User: How does a small helical binder hold a surface that mixes charged side chains with nonpolar patches? The site is on a radical SAM protein from Prevotellaceae.

Target: MIDRCYIEIINTCNLNCHFCPKHTREKRQLNAEEFNLLTDKIRGKVCFLYFHLMGEPLLHPLLPQFITTAREKGFKTVLTSNGTLLHRAMELLDTLPHKIQLSLHSHESNAKGELSSYMDEVMTFSTQAAAKGTCMVLRLWNQGGRDKENEEVMRLIEKYVPKPWKERPDGFRLCDHLYLEFDRKFEWPNFENDIKKGDDNKNKDENRNKDEISKRKDKDEISERKDKNEGNGENREVFCKALLKQIGVLADGSLVPCCLDHNGDVILGNLLHQSLEEILSSPRAQAMIEGFKHHTATEALCQNCESALVRNSFRGKARN

Starting binder, 64 residues: MPLTPEEAERYYRFWYREIYLPRFEEIGPEAEEMYRLFKRVEAGDPDAPEEFARLFLELYRESL

Structure prediction before any mutation:
């Protein structure tokens, strides 16, 4: 049983967040027939269905129908949104998914509008959805990055949901069905970066305004990345559940291993035209599945992914 | 070899994102134990890294 499937119902967004890698794929969105076909292909094989990979799902005019369709097919539905279109989302209060996650760090990344106005819409929607039993999660995944607004966000939340809040791992339960969670700033994988992680980018409060940098000659050289899995030691293991417990479906029906393959660098097949079993039995998919079962990343995209866990094998005592 | 503090944070972030957050309404005592052990690692408890690694591997195996 696959735990999570990301279906990219639309790949366009109304924001231009600095932390978003963007994509170079053709702009499109699924129609109702395509969504019905994709969900039928995974029905009974996937527990949780997410309505995004790239893009902002609230831009999709059929999102309420997609939520209803997915719920009727037995999926636990998860909506993730930047939270800037919640005035358009009030109709969702009649067709709520199982869980809604709002990326509050999107506000600071775009520097648009007053924080208090944004948070007023967020809290008004979130308290109503939580009261109807939706699991509402407010996310601040910007620790160690552009996190200067986080204290003010918490003060604004307190106006709507008085303390005390119940402490949770890196977060709080604010009230029934309403949560605040933190995580550090996230880096997306790609082929050419991460030659040397480094370190320090102590520029959280600096404005590397950047036109001066862009005047450097653009180099055609692709930065040769160091192979951390090989250069650091023969006993390193990679932990990743892609294809074992997670899959992604791009807006054109392309099946990818996880939600981090934003450009479709590892397209394994097309779910509009093939069965899930057919795609997963392909040589490339099987190589990845067998690799991850043995803690090895076989695709270049995955070999330097920050989300893939690397472990020294000498701790095998706890594993038997 | 015990986990370094940097490795322990990577293990914690993986557990947090891939095991805890998807099902946090269903995970209680195990989540508290993982969180508490990680805080001991951050505080420099010399025994915490090995205890943390054992619990992580157990929970990861169960999540498959």
């Amino acid at each position: 049983m696959i735990d999570r499937c990301y279906i990219e119902i639309i790949n366009t967004c109304n924001l231009n967040c600095h932390f978003c890698p963007k994509h170079t794929r053709e702009k499109r969105q699924l129609n109702a027939e395509e969504f019905n076909l994709l969900t039928d292909k995974i029905r009974g094989k996937v527990c949780f269905l997410y309505f995004h990979l790239m893009g902002e799902p609230l831009l999709h005019p059929l999102l309420p129908q997609f939520i209803t369709t997915a719920r009727e097919k037995g999926f636990k539905t998860v909506l993730t949104s930047n939270g800037t279109l919640l005035h358009r989302a009030m109709e969702l209060l009649d067709t709520l998914p199982h869980k809604i996650q709002l990326s509050l760090h999107s506000h600071e990344s775009n520097a648009k509008g007053e924080l208090s106005s944004y948070m007023d819409e967020v809290m008004t929607f979130s308290t109503q959805a939580a009261a109807k039993g939706t699991c509402m999660v407010l996310r601040l995944w910007n620790q160690g990055g552009r996190d200067k607004e986080n204290e003010e966000v918490m003060r604004l939340i307190e106006k709507y949901v008085p303390k005390p809040w119940k402490e949770r791992p890196d977060g709080f339960r604010l009230c029934d069905h309403l949560y605040l969670e933190f995580d550090r700033k996230f880096e997306w994988p790609n082929f050419e970066n991460d030659i040397k992680k480094g370190d320090d980018n102590k520029n959280k409060d600096e404005n590397r305004n950047k036109d001066e940098i862009s005047k450097r000659k653009d180099k055609d050289e692709i930065s040769e990345r160091k192979d951390k899995n090989e250069g650091n030691g023969e006993n390193r293991e990679v932990f990743c559940k892609a294809l074992l417990k997670q899959i992604g479906v791009l807006a054109d029906g392309s099946l990818v291993p996880c939600c981090l393959d934003h450009n479709g660098d590892v397209i394994l097949g097309n779910l509009l035209h093939q069965s899930l079993e057919e795609i997963l039995s392909s040589p490339r998919a099987q190589a990845m599945i067998e690799g991850f079962k043995h803690h090895t990343a076989t695709e270049a995209l995955c070999q330097n992914c920050e989300s893939a866990l690397v472990r020294n094998s000498f701790r095998g005592k706890a594993r038997n | 070899m015990p986990l370094t503090p940097e490795e322990a944070e990577r293990y914690y972030r993986f557990w947090y994102r891939e095991i805890y957050l998807p099902r946090f309404e269903e995970i209680g005592p195990e989540a508290e134990e993982m969180y508490r052990l990680f805080k001991r690692v951050e505080a420099g408890d010399p025994d915490a890294p090995e205890e943390f690694a054992r619990l992580f591997l157990e929970l990861y195996r169960e999540s498959l």

Model: It has to cover nonpolar surface without leaving buried charges unpaired. The structures and binding outcomes here are all predictions from modelled interfaces, not measurements. Each design mutates the binder and is compared with the working design, the best so far.

User: Give a verdict on Y to F at position 35 with R to Q at position 54: tighter, looser or the same? In helix 2, Y35 rests on target P169; in helix 3, R54 grazes target A318.

Model: Looser, by prediction. F35 still meets P169, while Q54 has no steady partner. These small contact changes don't explain the decline.

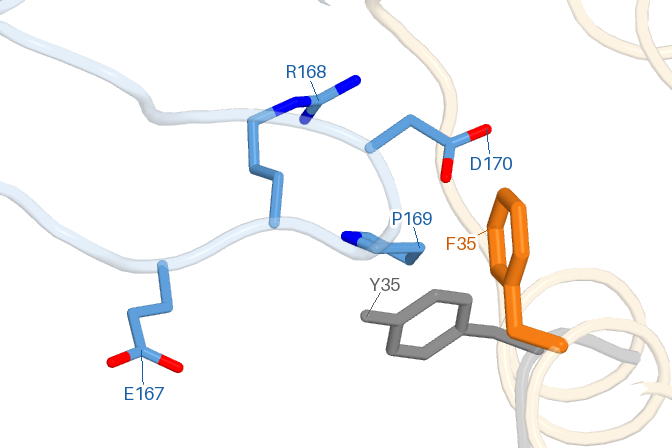
Y to F at position 35 near target R168 and P169, with old side chains gray, new ones orange and target residues blue. The close-ups each come from a single predicted structure, whose polar contacts are dashed; the text goes by what most predictions agree on, which may be fewer bonds.

User: What is the expected effect of P to Y at position 22 with E to F at position 25? P22, in helix 1, touches target R4; E25, in the following loop, touches target C135.

Model: Expected to diminish binding. Y22 hydrogen-bonds to target R4, Y6 and D211, and F25 lies against target F48, H98 and K99. But the binder shifts and loses bonds to target R168 and K99, so the rings may be displacing it.

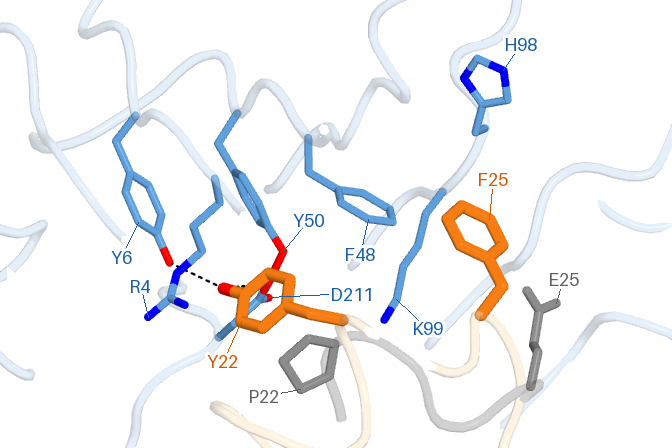
P to Y at position 22 and E to F at position 25, with target R4, F48 and H98.

User: Is it harmful or helpful to combine P to V at position 22, A to F at position 53 and R to M at position 54? P22 touches target R4, A53 in helix 3 has no steady partner, and R54 grazes target A318.

Model: Helpful, the prediction says, and this becomes the working design. The binder repositions, V22 meets target R4 and F48, F53 covers target R311, and M54 stays free. Added packing may be responsible, though no mutation can be credited alone.

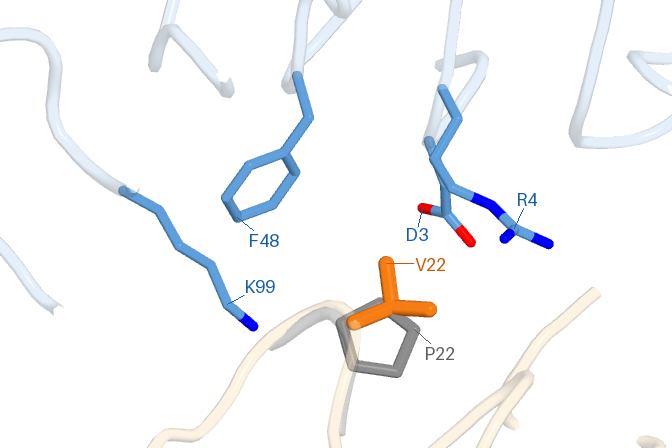
P to V at position 22, with target R4 and F48.

User: Should we expect improvement from E to Y at position 25 with F to N at position 56? E25 now hydrogen-bonds to target H98 and R168; F56, in helix 3, sits on target F239 and L309.

Model: No, expect a steep decline. No reliable binding arrangement emerges. Losing either the acid or the nonpolar ring could be responsible.

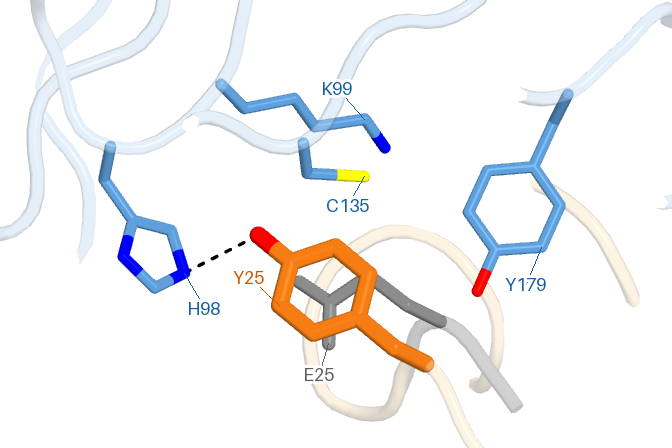
E to Y at position 25, with target H98, C135 and Y179.

User: Will the target be held less tightly after Y to F at position 11, V to Q at position 22 and R to A at position 36? Y11, in helix 1, meets target L309 and R311, V22 meets target R4 and F48, and R36 has no steady partner.

Model: Yes, less tightly in the model. F11 adds target F239 and V310, but Q22 only skims its neighbours and A36 remains free. The binder moves, and its R13 loses a salt bridge to target D183, which may contribute.

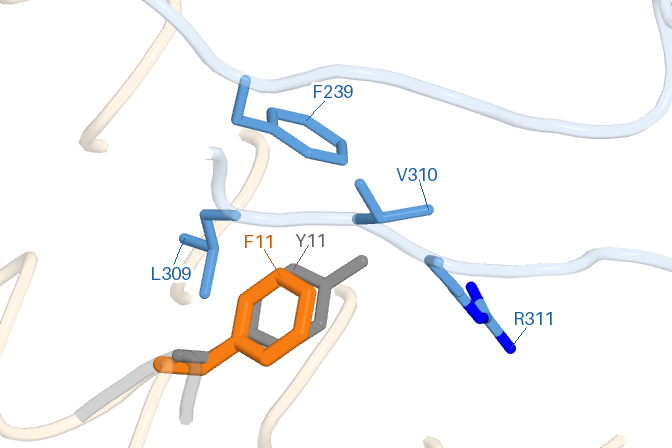
Y to F at position 11, with target F239, L309 and R311.

User: Sort E to K at position 26: stronger, weaker or no change? This loop glutamate pairs with target R173 and hydrogen-bonds to target Y179.

Model: A much weaker binder is predicted. K26 finds no steady partner, and the binder shifts. The reversed charge probably turns attraction to R173 into repulsion.

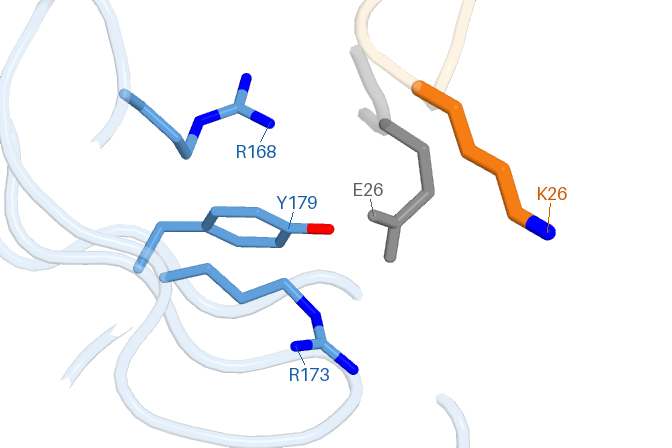
E to K at position 26, with target R173 and Y179.

User: What is the verdict on F to M at position 53, where the ring lies against target R311?

Model: About the same predicted binding, so F53 stays. M53 also rests on R311, suggesting that this contact needs no aromatic ring.

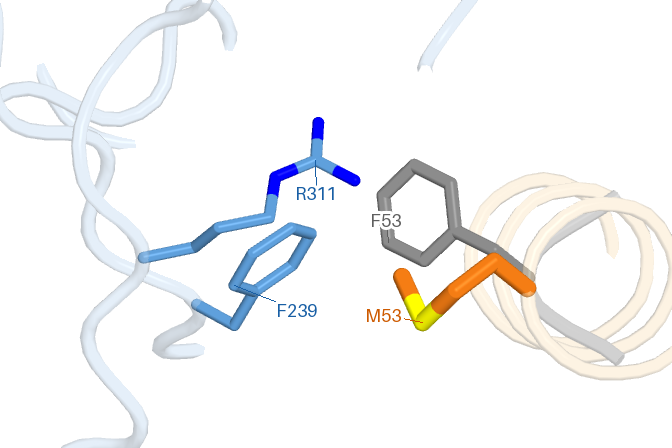
F to M at position 53, with target F239 and R311.

User: What effect is expected from I to F at position 27, a loop residue touching target R168 and P169?

Model: Essentially none, and I27 stays. F27 only brushes R168. As the binder shifts, contacts gained elsewhere seem to offset those lost.

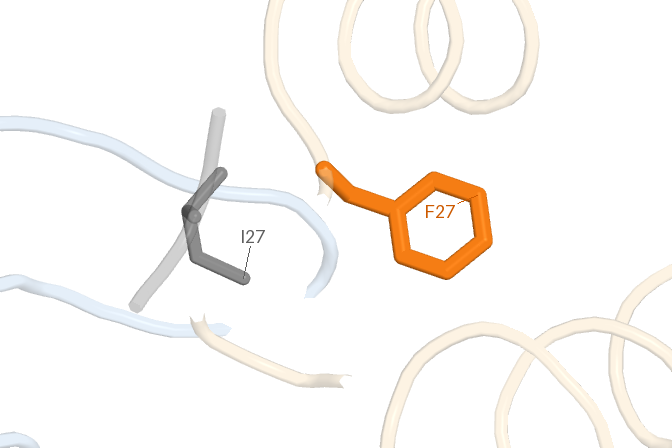
I to F at position 27, with the old binder laid onto the new pose.

User: Is E to R at position 25 harmful or helpful? E25 hydrogen-bonds to target H98 and lies against target C135 and Y179.

Model: Very harmful, according to the prediction. R25 reaches the backbone of target G133 but gives up H98 and Y179. A long positive side chain apparently cannot replace the acid in this largely basic neighbourhood.

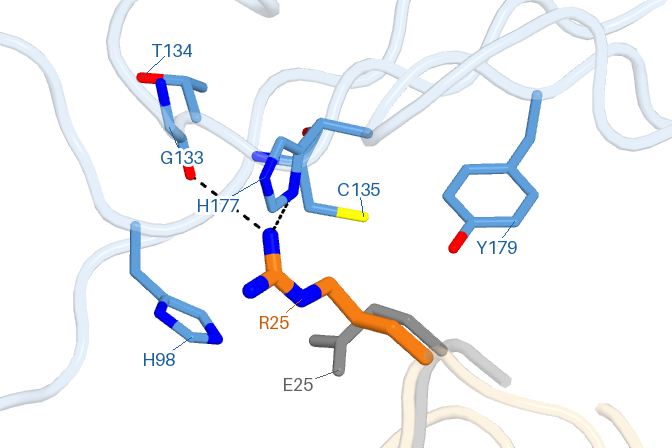
E to R at position 25, with target H98, G133 and Y179.

User: Would the binder improve with Y to W at position 11, L to Q at position 21 and E to W at position 26? Y11 touches target L309 and R311, the backbone of L21 bonds to target K99, and E26 pairs with target R173.

Model: No, expect a large decline, with no dependable model of the complex. Losing the E26 salt bridge is a plausible cause, but the other mutations could contribute.

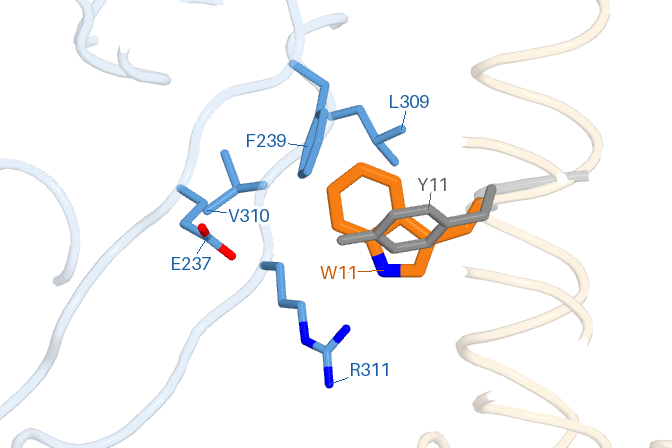
Y to W at position 11, laid onto the earlier pose near target L309 and R311.

User: Will the grip loosen after F to D at position 53, replacing the ring on target R311?

Model: No, it is predicted to tighten, and D53 enters the working design. It forms a salt bridge with R311, while binder E7 pairs with target R315. Matching the arginine's charge seems better than covering it with phenylalanine or methionine.

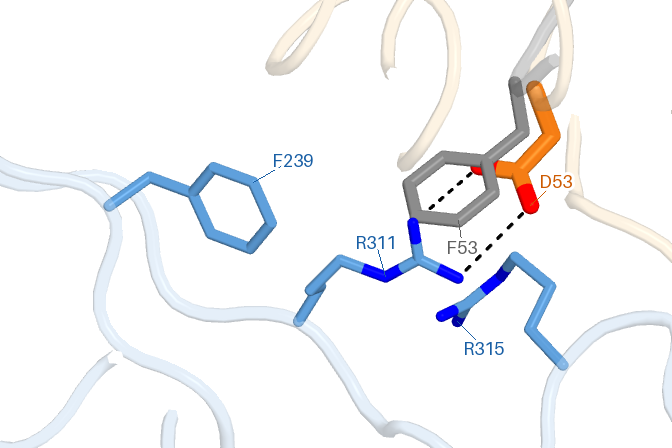
F to D at position 53, with target R311 and R315.

User: How would you sort R to Y at position 10, Y to F at position 16 and R to L at position 17, all in helix 1? R10 grazes target L309 and V310, Y16 bonds to target R168, and R17 pairs with target D170, E181 and D183.

Model: Much weaker, as modelled. Y10 meets L309 and F16 keeps target P169, but the R168 bond is gone and L17 hardly reaches E181. Leaving the acidic cluster without R17 is a likely cost, though it is not isolated.

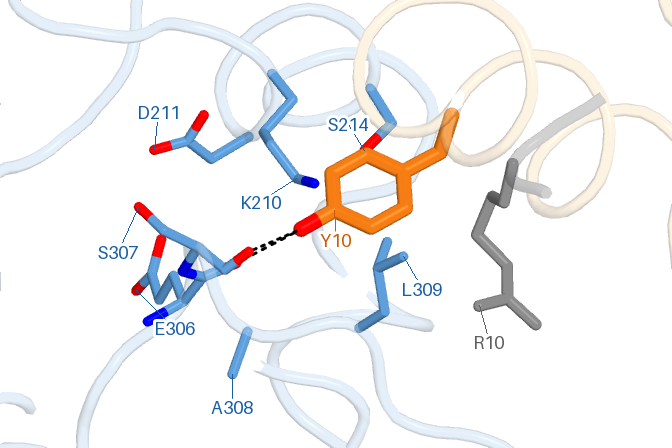
R to Y at position 10, with target S307 and L309.

User: Tighter, looser or the same for F to M at position 56 with Y to L at position 60? F56 covers target F239 and L309; Y60 meets target F239, K241 and H295 and bonds to the target C240 backbone.

Model: Far looser, by prediction. M56 loses steady contact, and L60 touches F239 and L309 without that bond. The binder's tail also loses bonds to target K241 and K245, so the rings may jointly position helix 3.

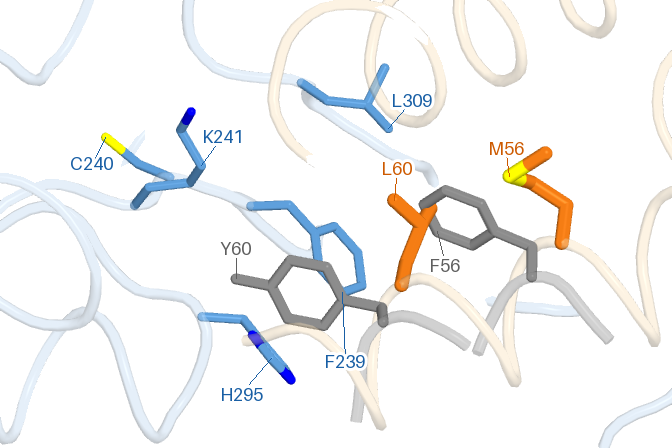
F to M at position 56 and Y to L at position 60, with target F239, C240 and L309.

User: What should we expect from Y to F at position 12 with Y to W at position 16? Both touch target P169, and Y16 bonds to target R168.

Model: They are expected to enhance binding, and both join the working design. F12 keeps P169, while W16 spans target R168, P169 and D170 and hydrogen-bonds to D170. The broader indole plausibly suits this loop, though the mutations come only as a pair.

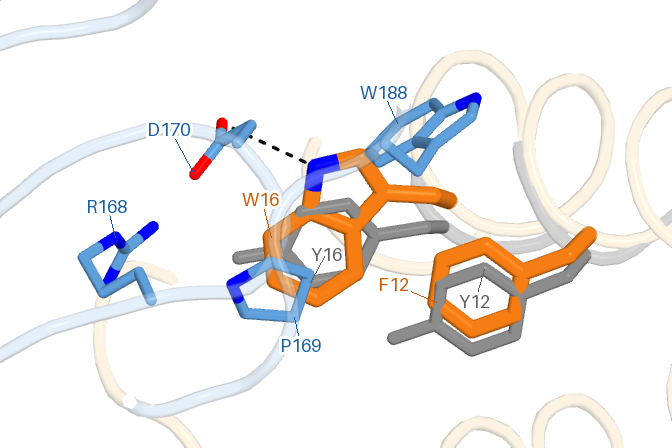
Y to F at position 12 and Y to W at position 16, with target R168, P169 and D170.

User: Is Y to F at position 11 with F to K at position 14 harmful or helpful? Y11 meets target L309 and R311; F14, also in helix 1, covers target F239 and L309.

Model: Very harmful in the model. F11 adds target V310, while K14 leaves F239 and bonds to the target S307 backbone. The binder shifts, perhaps because a charge now sits on a nonpolar patch.

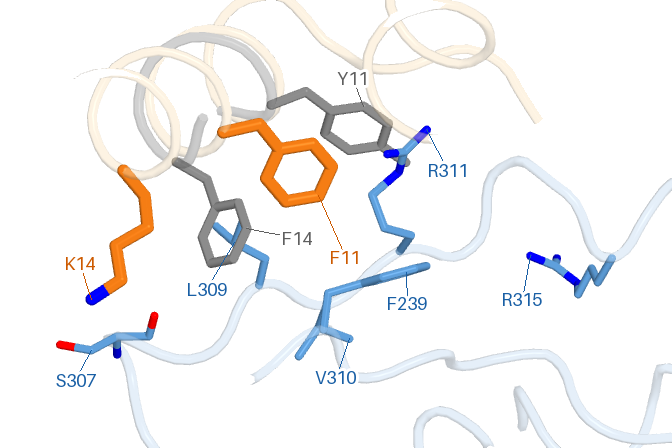
Y to F at position 11 and F to K at position 14, with target F239, S307 and L309.

User: Should we expect improvement from F to K at position 14 alone, replacing the ring on target F239 and L309?

Model: No, expect a sharp decline. K14 bonds to the backbone of F239 and target S307, which apparently cannot repay the lost packing. This mutation alone could account for the previous result.

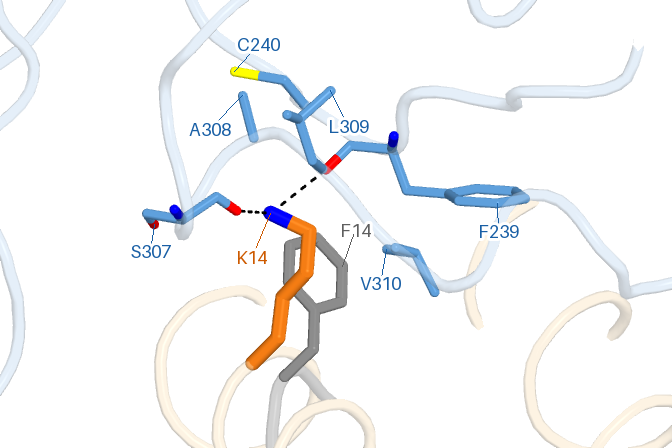
F to K at position 14, with target F239, S307 and L309.

User: Which design is best overall?

Model: The one carrying F12, W16, V22, D53 and M54. It is predicted to bind far better than the start, with a confidently modelled interface.

Final binder: MPLTPEEAERYFRFWWREIYLVRFEEIGPEAEEMYRLFKRVEAGDPDAPEEFDMLFLELYRESL

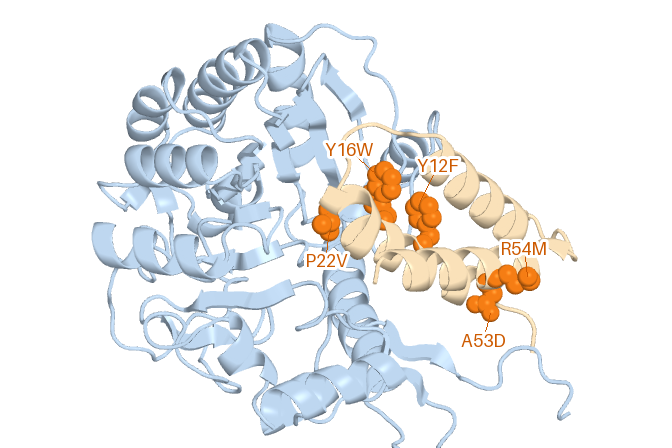
The final complex, with the target pale blue, the binder pale orange and mutated side chains as orange spheres.

User: So what does this target want?

Model: The predictions favor matched charges around nonpolar anchors. Single mutations support binder E25 beside target H98, E26 against target R173, D53 against target R311, and F14 on target F239 and L309.

Combined mutations suggest, less firmly, keeping binder R17 by target D183, aromatic F56 and Y60 on target F239, F12 and W16 at target P169, and compact V22 by target R4. Position 27 accepts isoleucine or phenylalanine.

The predictions disfavor positive charges at binder positions 14, 25 and 26. Bulky rings at 22, 25 and 26 also fare poorly, though only in combinations, and new contacts seem not to pay when they dislodge existing ones.